# Minibinder design against a putative ScnA-like protein

The target is a putative ScnA-like protein from Pseudomonadota.

Target sequence: MPLFHAGERIRVLDLGKAGHVRIPAYVRGHVGTVVQFCGVFLNPEDLAIGNAGGCVVGCYRVEFLQTDLWTDYSEYPDDTLVTEIYEHWMEPAHG

Starting minibinder: MSSNNKIRIYLLKLIFETENGEFEGEILQLRTRPPKMDKYAIEDIKFKAKDYLIERGLSPKGVKIKEIEVYKNGKPLKKYPVIIDLN

Here is the predicted structure of the unmutated complex.
């Protein structure tokens, strides 16, 4: 059963991991809205270092308002960007 | 029931340039407006391009993107010649 549901507001954590992680720096610390649950996958941080024996984690499509992500955003103010966020980088956020 | 706030799927075909030649890859951007090659779209493209390479066992060091072609619903919208260094 998914930890988060569509419409739920979540904050992206900053776990401070070195190396390649599949969470863009520009979404960390920001609040977005869950769009859909994508399933469970091997933890991408383990895969990035060649460890295929890692745990599986859930993955979600999360929608962010572009003006929230970029302090100087000057394009379409209502534009959004959907990013895939793994559940260990997510925490509930109040609305 | 169309809305300007509807999330749309854009497929971006990328031409990667390396010291050993070029090859093609693809990534997705899900957003409400078509991507322009502004700095915001480029940051997302760089992130996803690095991820695309790493998933395939390739290093992003010394790799550049020399072309981006944007597609929606299987139809090309625009082709951008670029020079994007992935580090």
């Amino acid at each position: 059963m998914p930890l988060f549901h569509a419409g739920e507001r979540i904050r992206v954590l900053d776990l401070g991991k070195a190396g390649h992680v599949r969470i863009p720096a520009y979404v960390r610390g920001h609040v977005g809205t869950v769009v859909q649950f994508c399933g469970v996958f091997l933890n991408p941080e383990d895969l990035a270092i060649g460890n295929a024996g890692g745990c599986v984690v859930g993955c979600y499509r999360v929608e962010f308002l572009q003006t929230d992500l970029w302090t100087d955003y000057s394009e379409y103010p209502d534009d959004t960007l959907v990013t895939e966020i793994y559940e260990h980088w997510m925490e509930p956020a109040h609305g | 029931m169309s809305s300007n706030n509807k999330i749309r799927i854009y497929l971006l075909k990328l031409i990667f340039e390396t010291e050993n030649g070029e090859f093609e890859g693809e990534i997705l951007q899900l957003r409400t407006r078509p991507p322009k090659m502004d700095k915001y779209a480029i940051e997302d493209i760089k992130f996803k391009a690095k991820d695309y390479l790493i998933e395939r066992g390739l290093s992003p060091k010394g790799v550049k993107i020399k072309e981006i072609e944007v597609y929606k619903n299987g139809k090309p919208l625009k082709k951008y010649p670029v020079i994007i260094d992935l580090n």

All structures and binding outcomes here are predictions from a model, not measurements.

## Step 1: R31K + D38P + I54V

In the binder's loop, R31 forms a salt bridge with target D79, and D38 sits near the like-charged target E75. I54, in helix 1, rests against target H20. Predicted binding is weaker after these edits, so the starting design remains the parent.

K31 keeps the bridge and adds target L81, and P38 lies against E75. V54 loses H20 and only grazes target R22. That loss, or proline's constraint on the loop, may outweigh the relief of charge repulsion.

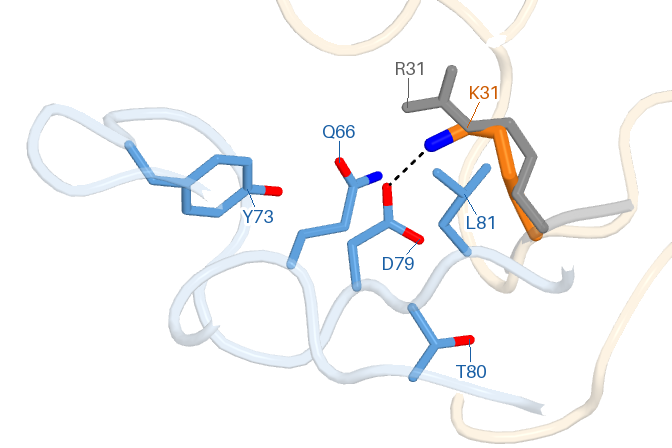
R31K near target D79, T80 and L81, with the old side chain gray, the new one orange and target residues blue. Only one of the repeated predictions is pictured each time, with dashes for its possible hydrogen bonds; the description keeps to bonds found in a majority of the models.

## Step 2: L30I + D44Q + K48H

Binder L30, in strand 2, contacts target R61 and V82 and makes a backbone hydrogen bond with V82. In helix 1, D44 hydrogen-bonds to target Y26 and touches L81, while K48 grazes V82. The variant is expected to be a stronger binder and becomes the parent.

I30 keeps the same contacts, and H48 only brushes Y26. Q44 lies against Y26 and L81 and hydrogen-bonds to target Q66, while binder T32 gains a backbone pairing with target T80. A longer side chain without a negative charge plausibly suits position 44, though no edit is isolated.

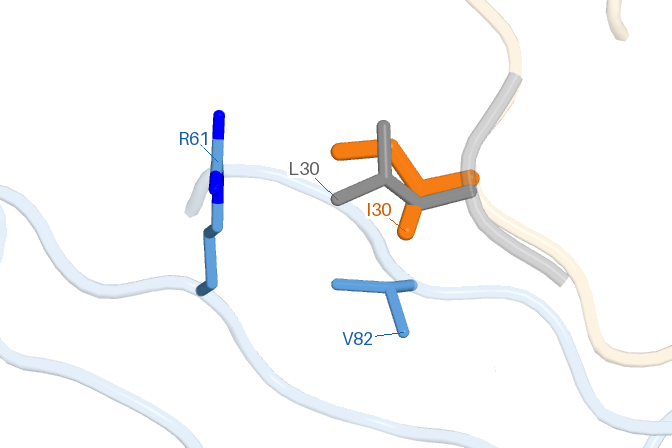
L30I beside target R61 and V82.

## Step 3: R33W + Q44K + D51T + I54V

Binder R33 lies against target Y76 and D79 and forms a salt bridge with D78. Q44 touches target Y26, L81 and Q66, D51 bonds to target H20 and R22, and I54 contacts H20. By the model, this variant is much less likely to bind.

W33 loses its salt bridge, and T51 and V54 lose touch with the target. K44 keeps its predecessor's contacts and adds target W70, so the lost charge pairs are likelier causes.

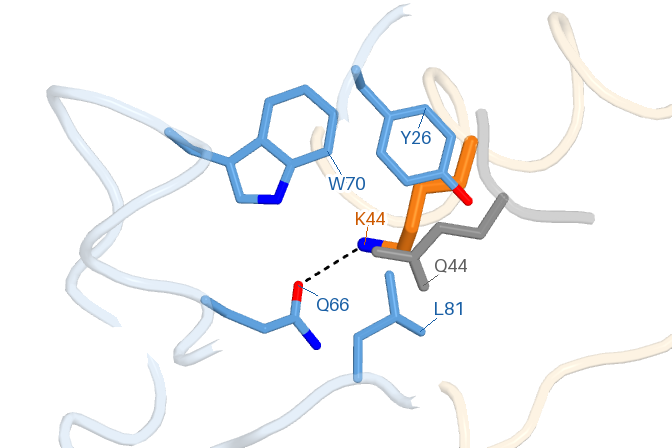
Q44K among target Y26, Q66, W70 and L81.

## Step 4: I30F + Y40I + K50Y + D51N

Binder I30 pairs with target V82. Y40, in helix 1, lies against target W70, D72 and Y73 and hydrogen-bonds to D72. K50 grazes target H20, and D51 bonds to H20 and R22. The edits are predicted to destabilize the complex severely.

The model cannot place this binder reliably, so its contacts are unknown. Isoleucine lacks tyrosine's ring and hydroxyl, and asparagine cannot form a salt bridge with R22; either could matter.

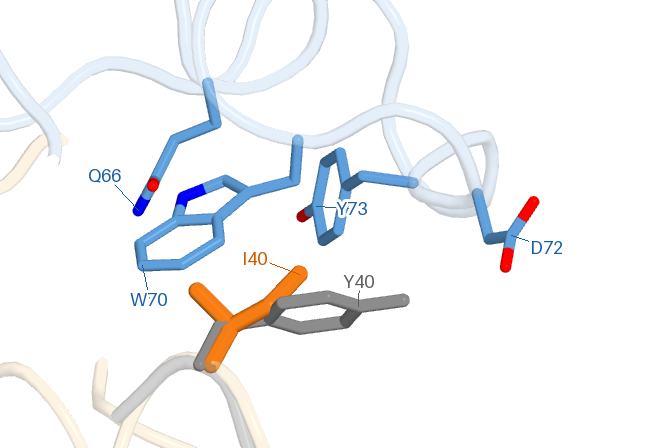
Y40I near target W70, D72 and Y73.

## Step 5: T32W + K36H + Q44M + F47R

In the binder's loop, T32 hydrogen-bonds to target D79 and T80, and K36 engages target E75 and Y76. Q44 meets target Y26, L81 and Q66, while F47, in helix 1, covers target H20, R22, I23 and P24. Predicted binding is far weaker.

No trustworthy pose emerges. Tryptophan may be too bulky for position 32, and R47 would bring a positive charge close to target R22.

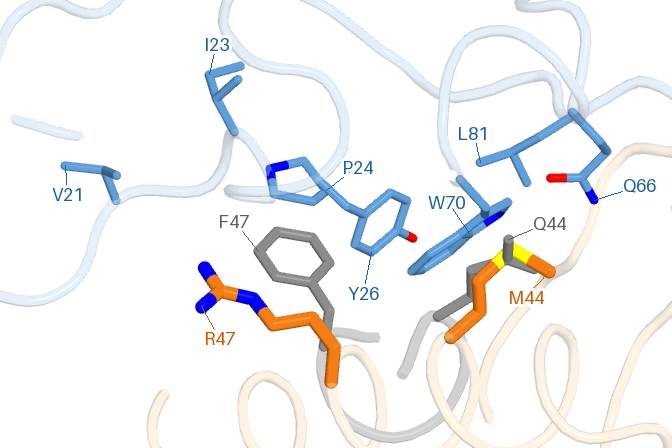
F47R and Q44M near target I23, P24, Y26 and L81.

## Step 6: I27P + Y40E

Binder I27, in strand 2, has no lasting contact with the target, whereas Y40 sits against target W70, D72 and Y73. This pair is expected to give a much weaker binder.

Its placement is uncertain. Glutamate would put a negative charge beside D72, but proline could also disrupt the binder's strand, so the loss cannot be pinned on Y40E alone.

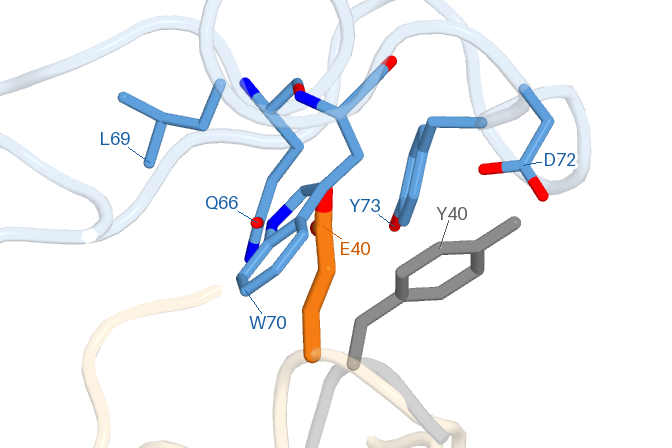
Y40E laid onto the parent's pose, near target W70, D72 and Y73.

## Step 7: R33H + K39N + E43L + F47M

Binder R33 and K39 form salt bridges with target D78 and D72, respectively. E43 touches target W70, and F47 covers target H20 and R22 through P24. The model makes binding far less likely.

H33 stays against target Y76 and D79, but both bridges disappear. M47 leaves the phenylalanine's patch and only skims target Y26. L43 gains Y26, apparently too little to compensate.

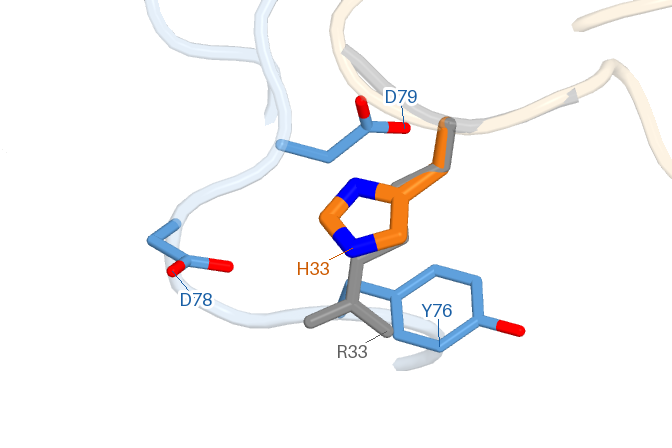
R33H beside target Y76, D78 and D79.

## Step 8: R31L + K50T

Binder R31 forms a salt bridge with target D79 and touches L81, while K50 grazes target H20. These edits are predicted to stabilize the complex, and both enter the new parent.

L31 keeps the L81 contact, T50 settles against H20, and binder R33 takes over the bridge to D79. Leucine plausibly suits nonpolar L81 once a neighbor supplies the charge, though T50 may contribute as well.

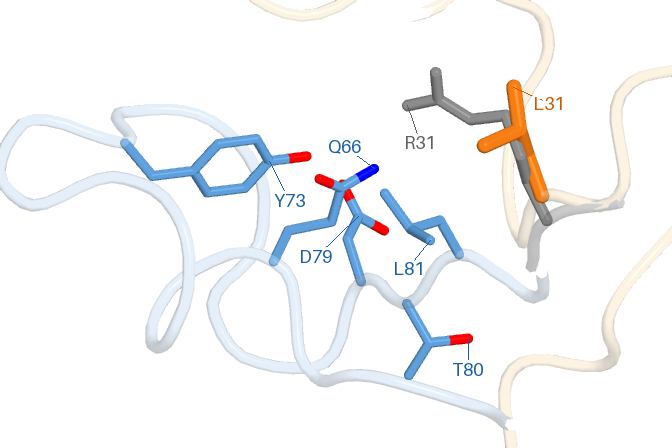
R31L near target D79, T80 and L81.

## Step 9: I7T + Y40K + F47M + E55L

Binder I7 touches target V82, and E55 forms a salt bridge with target R22. Y40 sits at target W70, D72 and Y73, and F47 at target H20 and R22 through P24. Predicted binding weakens sharply.

The model finds no dependable arrangement. Losing both aromatic rings along with a salt bridge probably leaves helix 1 poorly anchored.

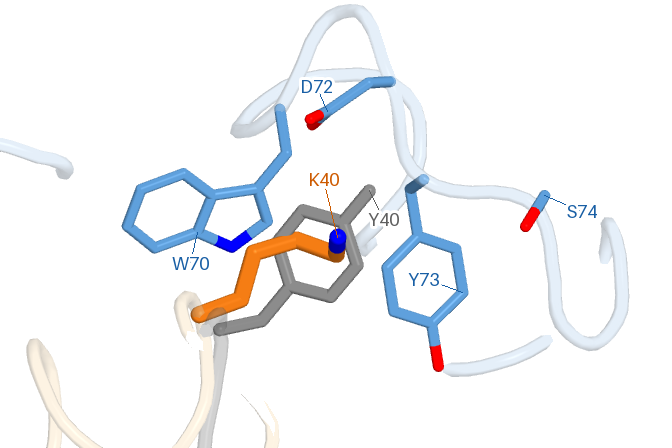
Y40K near target W70, D72, Y73 and S74.

## Step 10: I30V + Y40H + Q44H + F47G

Binder I30 contacts target R61 and V82, and Q44 contacts target Y26 and L81. Y40 lies against target W70, D72 and Y73, and F47 over the patch around target I23. A much weaker binder is expected.

V30 loses R61, while H44 adds a hydrogen bond to Y26. H40 keeps the same neighbors but loses the hydrogen bonds to the target backbone. G47 contacts nothing, and binder T50 slips off target H20, so the emptied patch probably explains part of the drop.

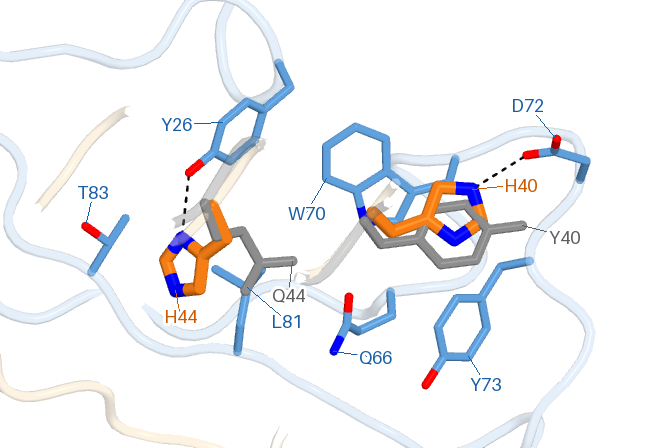
Y40H and Q44H near target Y26, W70, D72, Y73 and L81.

## Step 11: K6R + E55D

Binder K6, in a loop, makes no consistent target contact, and E55 pairs with target R22. Predicted binding is essentially unchanged, and the parent stays.

D55 preserves the salt bridge, so either acid seems to serve. R6 hydrogen-bonds to the backbone of target D78 and binder R33 regains a bridge to D78, without evident benefit.

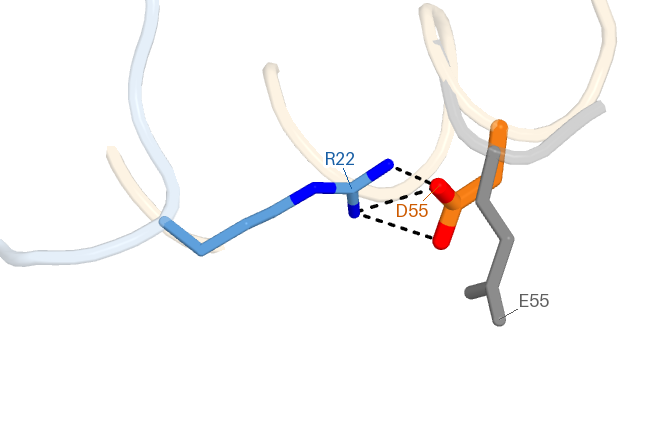
E55D beside target R22.

## Step 12: K6R + I7E + Q44K + E55D

Binder K6 has no regular target partner, I7 touches target V82, Q44 lies against target Y26 and L81, and E55 pairs with target R22. By the model, the variant is more likely to bind, and all four edits carry forward.

K44 adds target W70 and a hydrogen bond to Q66, and D55 keeps its bridge. Neither R6 nor E7 holds a target contact, but binder R8 now forms a salt bridge with target E63 and a hydrogen bond with T80. R33 also bridges to target D78. Since K6R + E55D was neutral, the gain probably involves Q44K or I7E, the latter perhaps by repositioning R8.

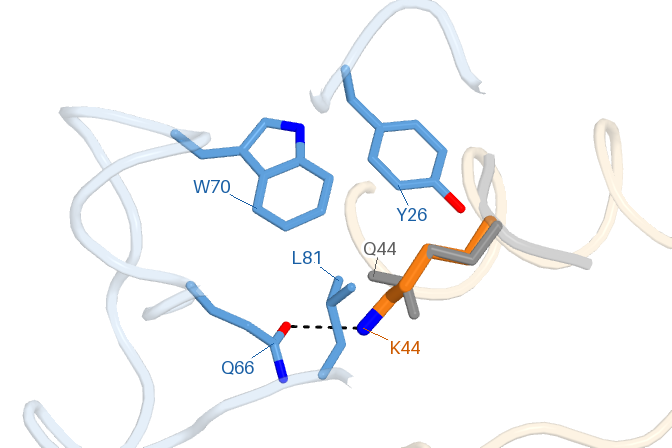
Q44K near target Y26, Q66, W70 and L81.

## Step 13: I30F + R33E + E43R + K44S

Binder I30 pairs with target V82, and R33 bridges to target D78 and D79. E43 and K44 both contact target Y26 and W70, with K44 also reaching L81 and Q66. Strong destabilization of the complex is predicted.

The pose is too uncertain to read. E33 would face two aspartates with a like charge, and serine is probably too short to replace K44. F30, also present in step 4, may crowd the strand pairing.

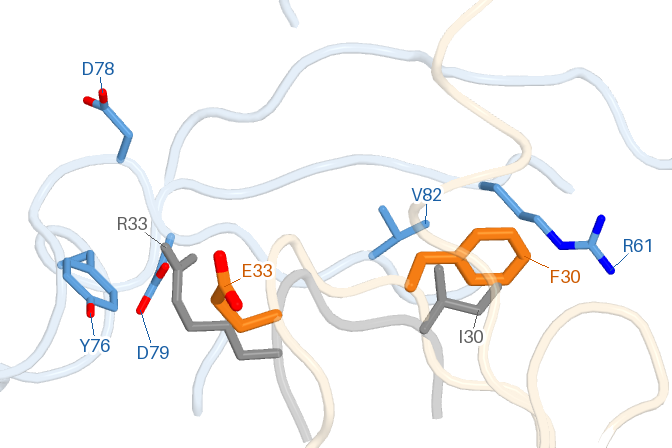
I30F and R33E near target R61, Y76, D78, D79 and V82.

## Step 14: K39I + F47G

Binder K39 forms a salt bridge with target D72, and F47 covers target H20 and R22 through P24. The variant is expected to be a weaker binder.

Neither replacement maintains target contact, and binder T50 again loses H20. Both losses may matter, and glycine may also loosen the helix. The drop is smaller than in step 10, hinting that the other edits there carried their own cost.

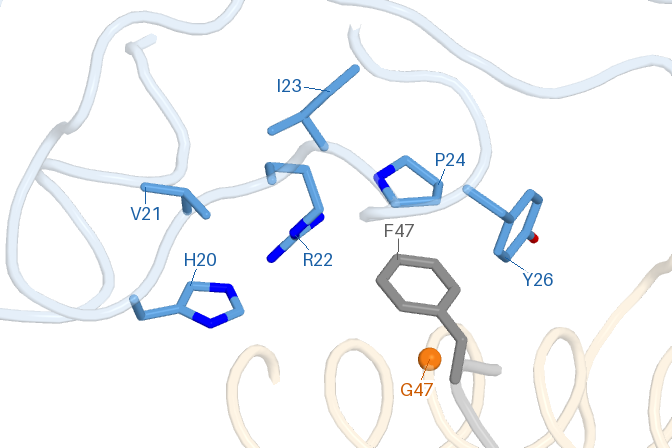
F47G near target H20, R22, I23 and P24.

## Step 15: K44Q + I68V

Binder K44 contacts target Y26, W70, L81 and Q66, while I68, in strand 3, has no stable target contact. The model rates binding about as likely as before, so the parent is kept.

Q44 retains all these partners except W70, and binder E43 loses Y26 and its hydrogen bond to W70. V68 stays out of contact. Glutamine and lysine seem similarly suitable at 44, which suggests that I7E mattered in step 12.

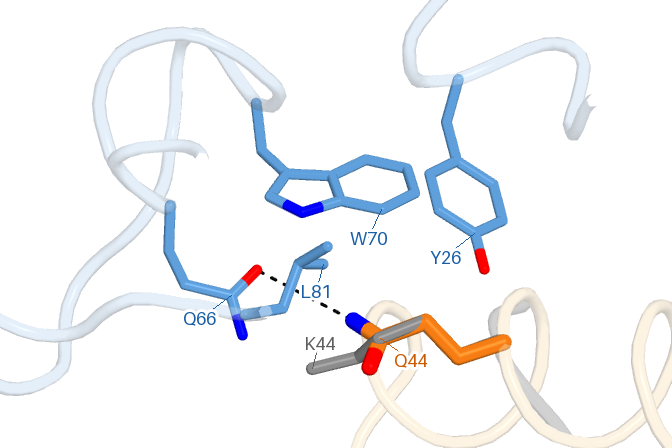
K44Q among target Y26, Q66, W70 and L81.

## Step 16: I30L + L31H

Binder I30 pairs with target V82, and L31 rests against target L81. Predicted binding is much weaker.

Both new residues keep those contacts. Elsewhere, binder T32 loosens from target D79, E43 loses its bond to W70 and K44 loses L81, while H48 gains a bond to Y26. Polar histidine may suit L81 poorly, but the contacts do not clearly explain so large a drop.

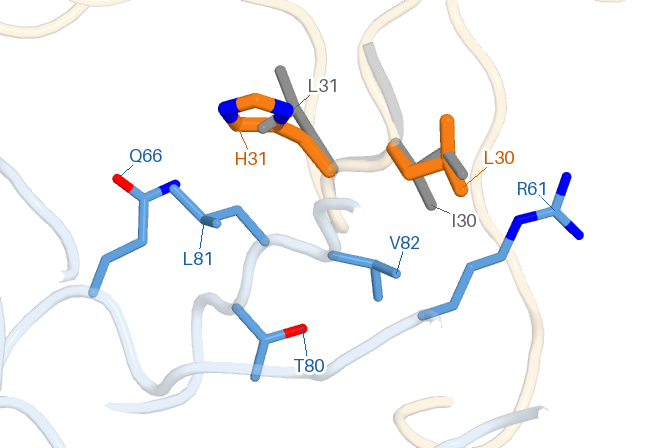
I30L and L31H near target R61, T80, L81 and V82.

## Step 17: K36L + K39R + Y40L

Binder K36 and K39 form salt bridges with target E75 and D72, respectively, and Y40 lies against target W70, D72 and Y73. The model judges this variant far less likely to bind.

It yields no reliable pose. R39 preserves the charge, so the likelier causes are the leucines, which offer neither a charge for E75 nor tyrosine's ring and hydroxyl.

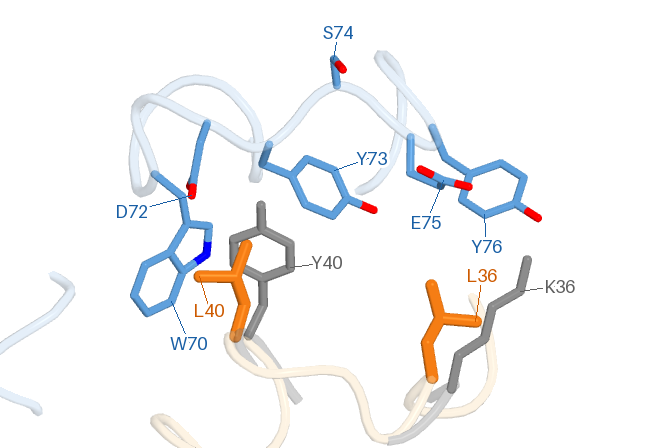
Y40L and K36L near target W70, D72, Y73, E75 and Y76.

## Final design

The best design is the step 12 variant, carrying K6R + I7E + L30I + R31L + D44K + K48H + K50T + E55D relative to the start. Its predicted binding is far stronger than the starting design's, and its interface is modelled with confidence.

Final sequence: MSSNNRERIYLLKLIFETENGEFEGEILQILTRPPKMDKYAIEKIKFHATDYLIDRGLSPKGVKIKEIEVYKNGKPLKKYPVIIDLN

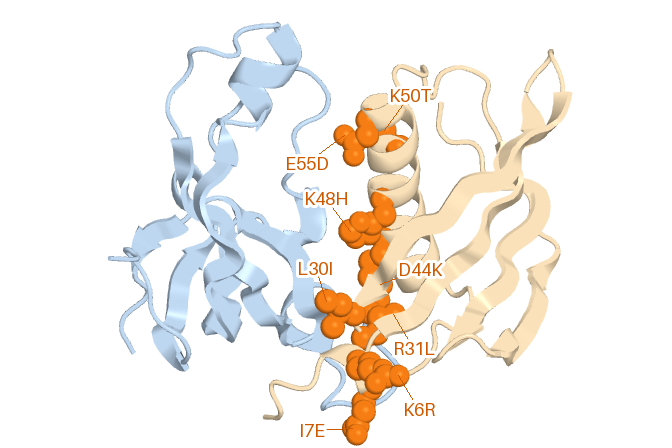
The final complex, with the target pale blue, the binder pale orange and side chains that differ from the start as orange spheres.

## What the predictions favor

The predictions favor aromatic anchors on binder helix 1: Y40 against target W70, D72 and Y73, and F47 over target H20, R22, I23 and P24. Every variant replacing either fares worse, though always alongside other edits. Between them, position 44 suits lysine or glutamine, long enough to lie along target Y26 and L81 and hydrogen-bond to Q66.

Along target T80 to V82, the favored binder residues are I30 and T32, which pair backbone to backbone with the target, and nonpolar L31 against L81. Around these, the model favors complementary charges. Binder R8, R33, K36 and K39 meet target E63, D78/D79, E75 and D72, respectively. Binder D51 and either acid at 55 meet target R22, while T50 and I54 rest against H20.

The predictions argue against removing the aromatic rings, placing acids at binder 33 or 40, stripping the charge from 51, adding bulky aromatics at 30 or 32, and putting proline in strand 2. Each of these was tried only in combination, so its individual cost remains an inference.